Interviewer: The target is a Sigma-70 family RNA polymerase sigma factor from Dyadobacter.

Target sequence: MDQDIALLLAVAQGDERAFTALYNRYHQRLAVHIYRITKSTELAEEVVHDVFLKIWLNRETLTGIGNFPVYLYVISKNAALNCLKRTAREKALTTDLDPALDQLPLAETSEEDYRYILIDEAIDRLPPQQRQAYLLARHERLTYTEVALRMGLSKETVKKYLQIATEFISGYITKRLIISILFFIQNNL

Starting minibinder: MTKEELQKEVVKNLEEGKNEMEEILKDMIEKEDFDAFDILLDKIFIPFKLALLLVKIFVEEEKKQ

Predicted structure:
Amino acid sequence: MDQDIALLLAVAQGDERAFTALYNRYHQRLAVHIYRITKSTELAEEVVHDVFLKIWLNRETLTGIGNFPVYLYVISKNAALNCLKRTAREKALTTDLDPALDQLPLAETSEEDYRYILIDEAIDRLPPQQRQAYLLARHERLTYTEVALRMGLSKETVKKYLQIATEFISGYITKRLIISILFFIQNNL
Amino acid sequence: MTKEELQKEVVKNLEEGKNEMEEILKDMIEKEDFDAFDILLDKIFIPFKLALLLVKIFVEEEKKQ
Repeated sequence: MDQDIALLLAVAQGDERAFTALYNRYHQRLAVHIYRITKSTELAEEVVHDVFLKIWLNRETLTGIGNFPVYLYVISKNAALNCLKRTAREKALTTDLDPALDQLPLAETSEEDYRYILIDEAIDRLPPQQRQAYLLARHERLTYTEVALRMGLSKETVKKYLQIATEFISGYITKRLIISILFFIQNNL
Repeated sequence: MTKEELQKEVVKNLEEGKNEMEEILKDMIEKEDFDAFDILLDKIFIPFKLALLLVKIFVEEEKKQ
């Protein structure tokens, strides 16, 4: 894609916003592709992060890449295969991270576990009826009509509760993530 | 990049992700499409993964001084 050329040139010059744009453009596609190799969402995300860290650290070479998507695919497949070899040899492995990074919010907990923990915290902070509507709709997969019947509410009230609940959950998670990483940056960097 | 610049970039990316999720959420609620909720939460967690990567980059760059 010709759209990548400008981003790659900017990244090669140390432009972190260009790096962010490049990451956002490819992160999801790459994670899906790598998952097919690792069969683990957790390992796939680890591989994606390692690949992009390597890209940044060697960013000066990006100007010589003629087809970034192909380049990205090749190095990611190799990284995924190496990740599988490493995992097969070692079960309880520390990462290649700097020891200071062990204090990051995900250092001791898988990303998937941390997501679940934050969602549970947000759910626990919902008012009881909003929480019940959310759990019925999301976990038991009831329609709004079925939730309304179960709870003795109007469908309009259920819809409002679900809107408020999901807005609260997204805001709570965002706030917790911001606080956690800003606290780390301030106290450890 | 300075520590303050890192902090600002982290907050900016997470707030943009939340705003994007909130725009999509309204449509999800109207259509009763709760199956996509985990995918919508990716709009918050992907910027958080990026924030973790930016911290790793900051640490590595400080080592090169």

Designer: All structures and outcomes here are computed; none comes from a binding measurement.

Interviewer: The first trial is K18L/L25Y. Binder Lys18 lies against target Thr174, and Leu25 against target Thr166 and Glu167. What happens?

Designer: The pair is predicted to impair binding. Leu18 adds target Ser170 and Gly171, and Tyr25 keeps the same partners, but binder Met21 and Ile44 lose contacts. The new side chains may disturb neighboring packing.

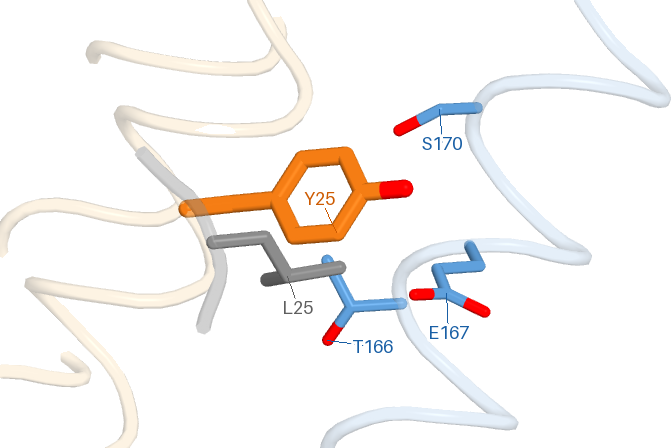
L25Y near target Thr166, Glu167 and Ser170, with the old side chain gray, the new one orange and target residues blue. These views use one predicted model apiece and draw its polar contacts as dashes; the text counts only contacts that most of the models share.

Interviewer: And E32W/L50Y? Loop residue Glu32 forms a salt bridge with target Lys155 and hydrogen-bonds to the target's Tyr144 backbone. Leu50 touches target Thr20 and Tyr23.

Designer: Predicted binding diminishes. The pose shifts, with Trp32 nestling around target Leu142 and Tyr144 and Tyr50 finding no steady partner. The new packing apparently cannot replace the lost salt bridge and leucine contacts.

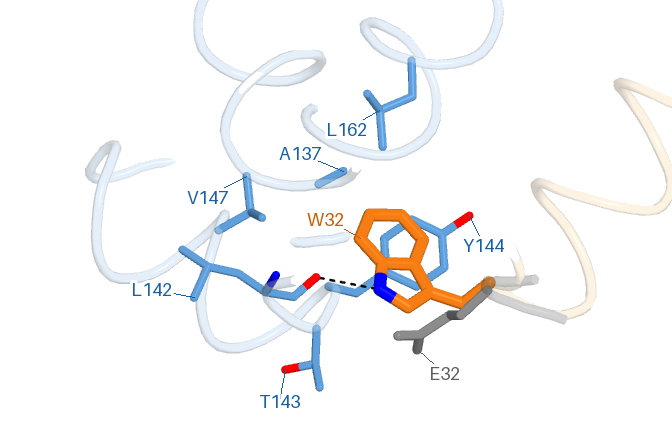
E32W near target Leu142, Tyr144 and Leu162, with the old binder laid onto the new pose.

Interviewer: E32L/F37L changes that glutamate along with Phe37, which rests on target Arg138, Thr166 and Ile169.

Designer: This is predicted to impair binding severely, leaving no reliable pose. Losing a charge and an aromatic ring together may undermine this end of the interface.

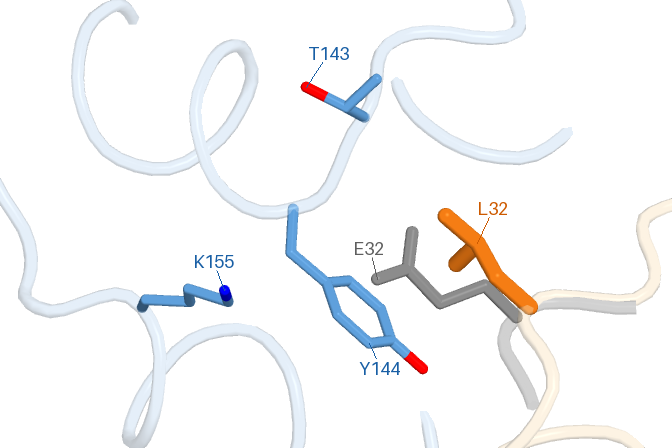
E32L near target Thr143, Tyr144 and Lys155.

Interviewer: What about L52Y/E60K? In the second helix, Leu52 meets target Leu104 and Leu106, while Glu60 grazes target Leu57.

Designer: They are predicted to diminish binding. Tyr52 moves to target Ile181, Lys60 has no lasting contact, and the shifted binder loses backbone hydrogen bonds from Lys3 and Glu32. The bulkier ring may force that shift.

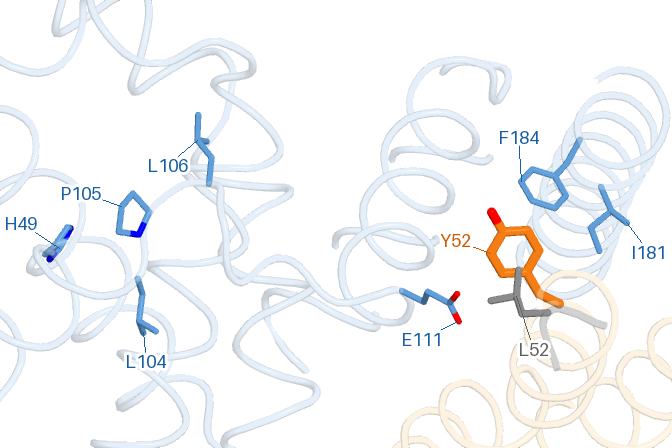
L52Y near target Leu104, Leu106 and Ile181.

Interviewer: E32Q/K56M removes the charges of Glu32, the partner of target Lys155, and Lys56, which touches target Leu101.

Designer: Predicted binding is greatly impaired, and the binder's placement becomes uncertain. Glutamine resembles glutamate but cannot form a salt bridge, which may matter, though Met56 could contribute.

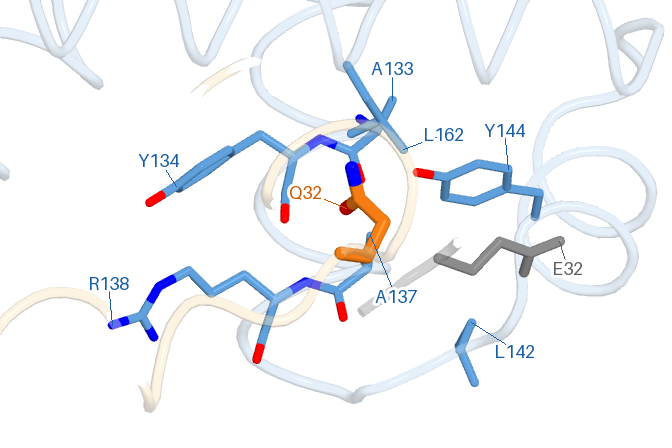
E32Q near target Leu142, Tyr144 and Leu162, with the variant laid onto the parent's pose.

Interviewer: Next is E9D/F45H. Glu9 brushes target Arg17 and Thr20; Phe45 sits against target Arg115, Ile173 and Leu177.

Designer: The pair is predicted to diminish binding sharply, with no dependable pose. Histidine is probably too polar for that largely greasy patch, and aspartate favors helices less than glutamate does.

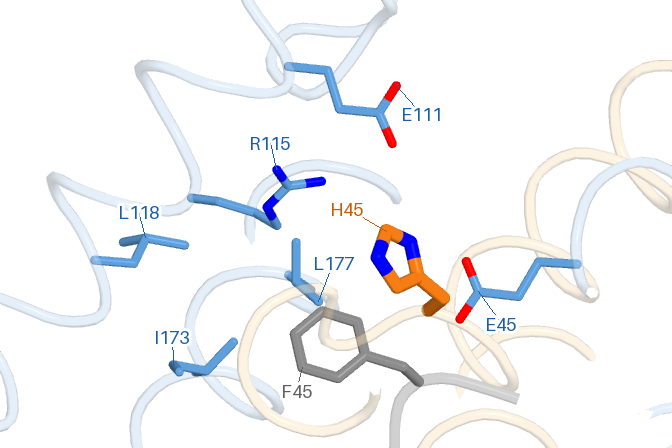
F45H near target Arg115, Ile173 and Leu177.

Interviewer: How does E22Q/K64F fare? Glu22 has no steady target partner, and Lys64 only skims target Leu57.

Designer: It is predicted to impair binding heavily. No convincing pose emerges, which such sparse contacts do not explain.

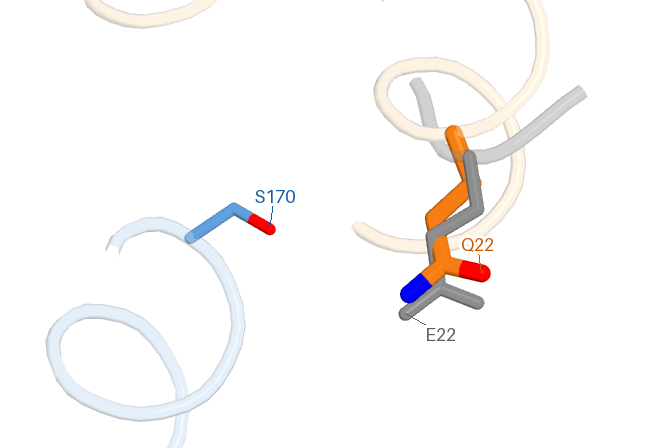
E22Q near target Ser170.

Interviewer: In K3E/V55I, Lys3 hydrogen-bonds to the backbone of target Gln186 and Leu189. Val55 contacts target Leu104, Ile181 and Ile185.

Designer: Predicted binding diminishes steeply, and the pose is unresolved. Reversing the charge probably breaks those hydrogen bonds, and isoleucine may crowd the valine's site.

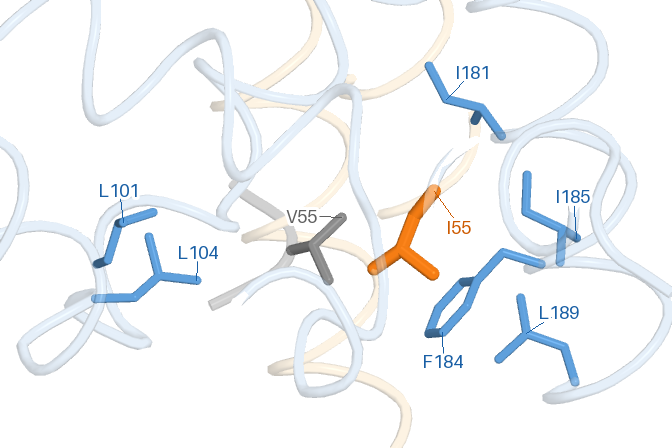
V55I near target Leu104, Ile181 and Ile185.

Interviewer: And L6P/F34Y? Leu6 touches target Ile185, while Phe34 lies among target Tyr134, Ala137, Arg138, Leu162 and Thr166.

Designer: These are predicted to impair binding badly, without a trustworthy pose. Proline probably disrupts the first helix, so this says little about tyrosine.

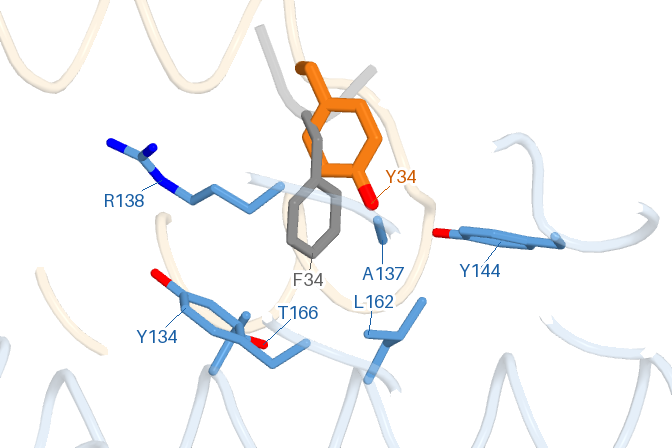
F34Y near target Tyr134, Arg138 and Leu162, with the variant laid onto the parent's pose.

Interviewer: F37Y/L52N alters the ring beside target Arg138, Thr166 and Ile169, and the leucine beside target Leu104 and Leu106.

Designer: Predicted binding is about unchanged, so the parent stays. In a shifted pose, Tyr37 hydrogen-bonds to target Thr166 and binder Lys26 pairs with target Glu167, while Asn52 loses steady contact. Gains and losses may cancel.

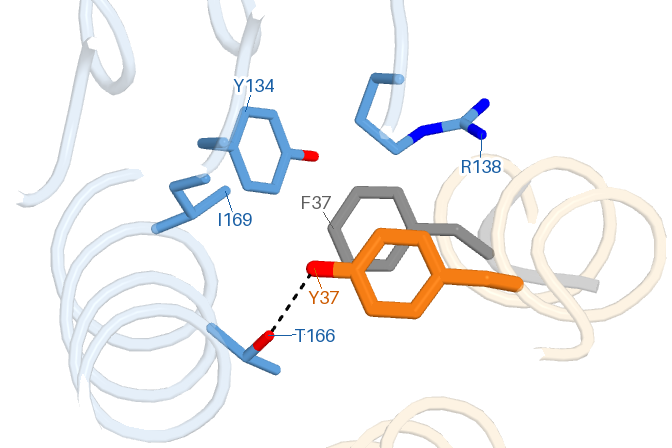
F37Y near target Tyr134, Arg138, Thr166 and Ile169.

Interviewer: E32N/F45Q puts amides in place of the glutamate paired with target Lys155 and the ring on target Arg115, Ile173 and Leu177.

Designer: It is predicted to diminish binding drastically, with no credible pose. Giving up both a salt bridge and hydrophobic packing is the likely cost.

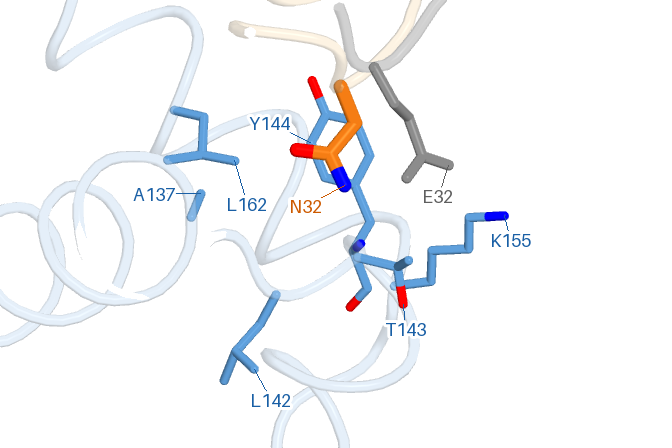
E32N near target Tyr144 and Lys155, with the variant laid onto the parent's pose.

Interviewer: F45W/V59Q changes the same ring, plus Val59, which touches target Asp98 and Leu101.

Designer: This is predicted to improve binding and becomes the parent. Trp45 keeps target Arg115 and Leu177 and hydrogen-bonds to target Glu111; Gln59 meets target Leu189. Tryptophan plausibly suits a greasy patch with a charged rim, offering a broad ring and an NH donor, though neither substitution is tested alone.

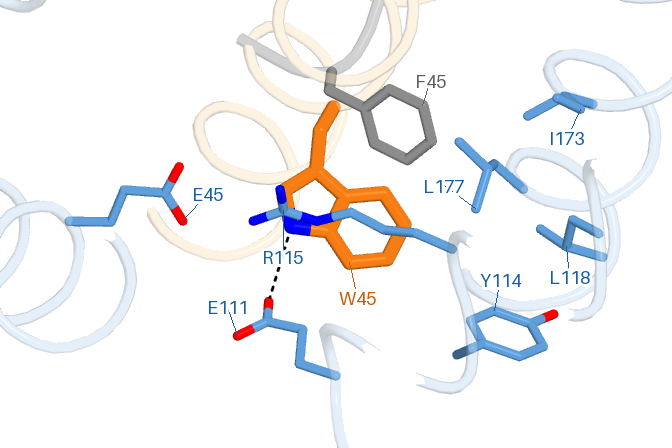
F45W near target Glu111, Arg115, Ile173 and Leu177.

Interviewer: W45S/L53G replaces that tryptophan and binder Leu53, which lies against target Phe19, Tyr23 and Leu53.

Designer: Predicted binding is severely impaired, and no pose is reliable. Both substitutions strip away hydrophobic bulk, and glycine may also loosen the helix.

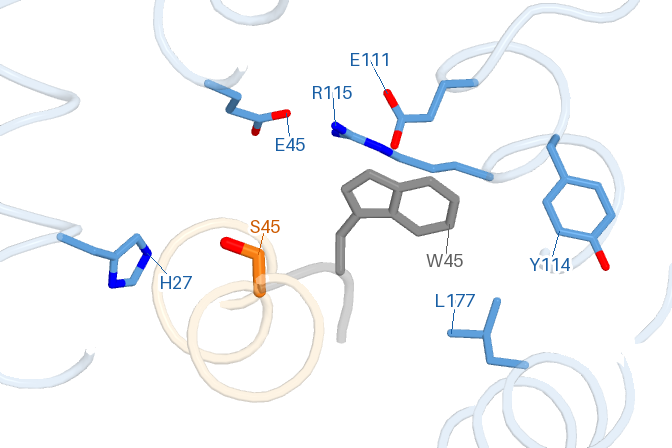
W45S near target Glu111, Arg115 and Leu177, with the variant laid onto the parent's pose.

Interviewer: What of M28Q/L52A? Met28 grazes target Tyr144, and in this parent Leu52 only brushes target Glu111 and Ile181.

Designer: Binding is predicted to stay much the same, and the parent is kept. Gln28 and Ala52 remain at the fringe, suggesting neither position carries much load.

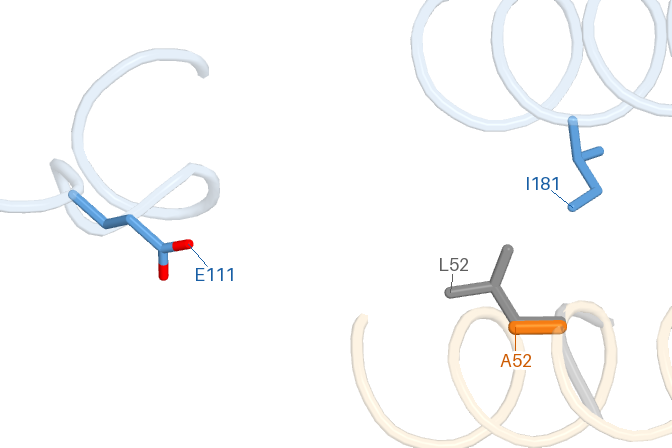
L52A near target Glu111 and Ile181.

Interviewer: Then E22L/I57E. Glu22 now touches target Ser170, and Ile57 rests on target Phe19 and Trp56.

Designer: The pair is predicted to diminish binding greatly. Leu22 adds target Thr166 and Glu167, but Glu57 loses the aromatic partners and the pose moves. A charge probably suits those rings poorly.

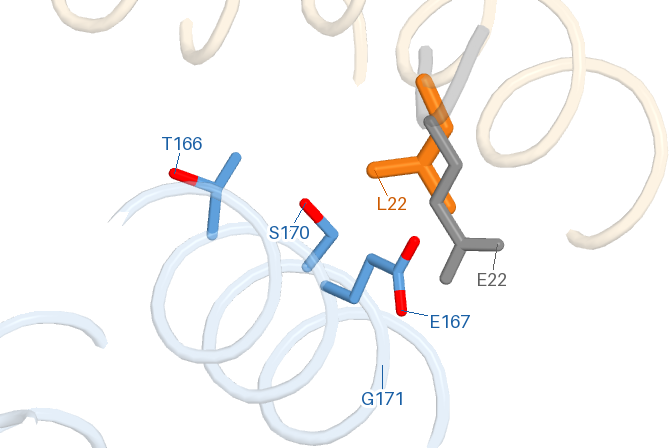
E22L near target Thr166, Glu167 and Ser170.

Interviewer: And F34H/K49R? In this parent, Phe34 leans on target Arg141, while Lys49 touches target His49, with a backbone hydrogen bond.

Designer: Together they are predicted to boost binding, and both are carried forward. His34 keeps target Arg141, adds target Tyr144 and hydrogen-bonds to the target's Leu142 backbone. Arg49 forms salt bridges with target Glu45 and Glu111, despite the like charge of target Arg115 nearby. Either set of polar contacts could explain the gain.

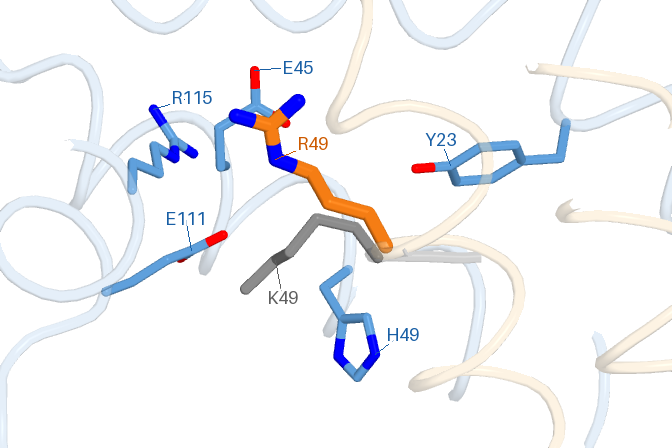
K49R near target Glu45, His49, Glu111 and Arg115.

Interviewer: R49K/I57V swaps the arginine at those glutamates for lysine and shortens the isoleucine on target Phe19 and Trp56.

Designer: This is predicted to impair binding. Lys49 keeps the salt bridges and Val57 keeps its partners, so the contacts offer no clear explanation.

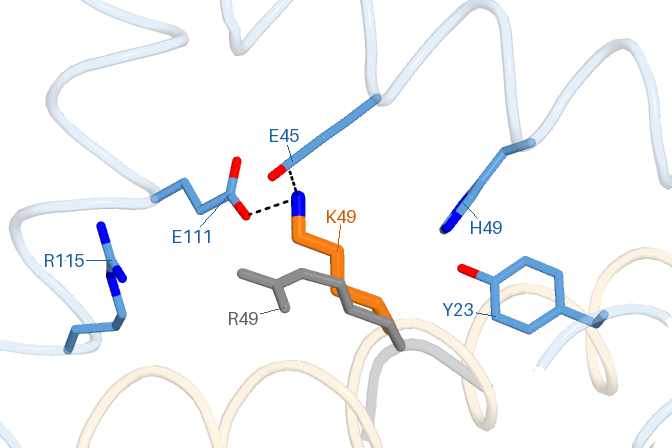
R49K near target Glu45, His49 and Glu111.

Interviewer: What about V10F/K18Q? In the first helix, Val10 touches target Ile181, and Lys18 touches target Ser170 and Thr174.

Designer: Predicted binding diminishes sharply, with no settled pose. Phenylalanine may be too large here, though losing the lysine could also matter.

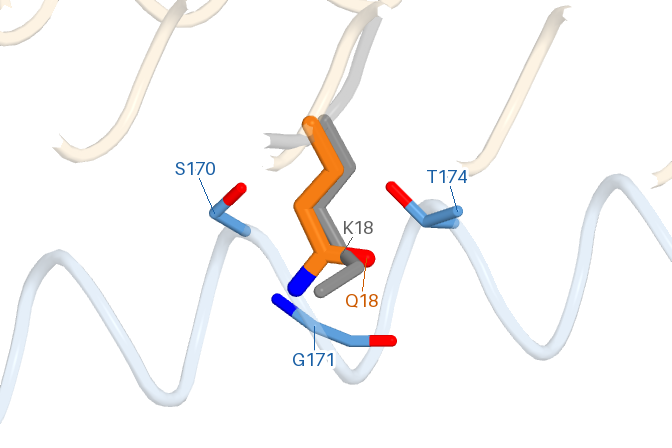
K18Q near target Ser170, Gly171 and Thr174.

Interviewer: Which design is best overall?

Designer: The one carrying F34H/F45W/K49R/V59Q, which is predicted to improve binding over the start and has a confidently modelled interface.

Final sequence: MTKEELQKEVVKNLEEGKNEMEEILKDMIEKEDHDAFDILLDKIWIPFRLALLLVKIFQEEEKKQ

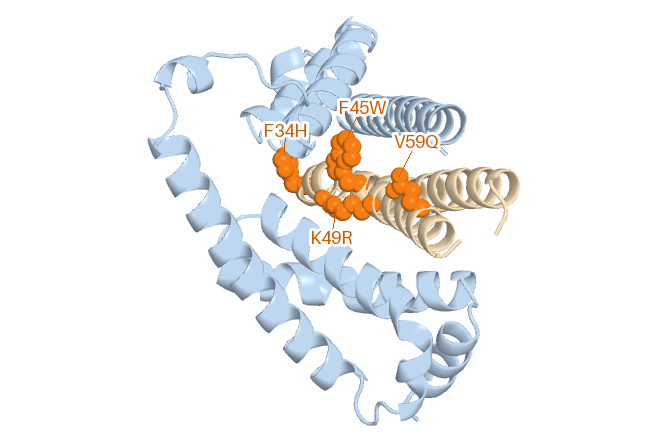
The final complex, with the target pale blue, the binder pale orange and side chains that differ from the start as orange spheres.

Interviewer: What does this target want from a binder?

Designer: Substitutions came in pairs, so individual preferences are inferences. The predictions favor hydrophobic side chains at binder positions 6, 10, 11, 48 and 55 along the target helix from Leu177 to Ile185, and at 50, 53 and 57 against target Thr20, Tyr23, Phe19 and Trp56. They favor an aromatic ring at 37 and a large hydrophobic one, preferably tryptophan, at 45.

Among polar contacts, they favor Glu32 by target Lys155, His34 by the target's Leu142 backbone, Arg49 by target Glu45 and Glu111, and Lys3 at the target's C-terminal end. Binder positions 28 and 52 appear to tolerate glutamine and alanine, respectively.

They disfavor neutralizing Glu32, small or polar residues at 45, a charge at 57, proline or glycine within the helices, and extra bulk at 10, 52 or 55.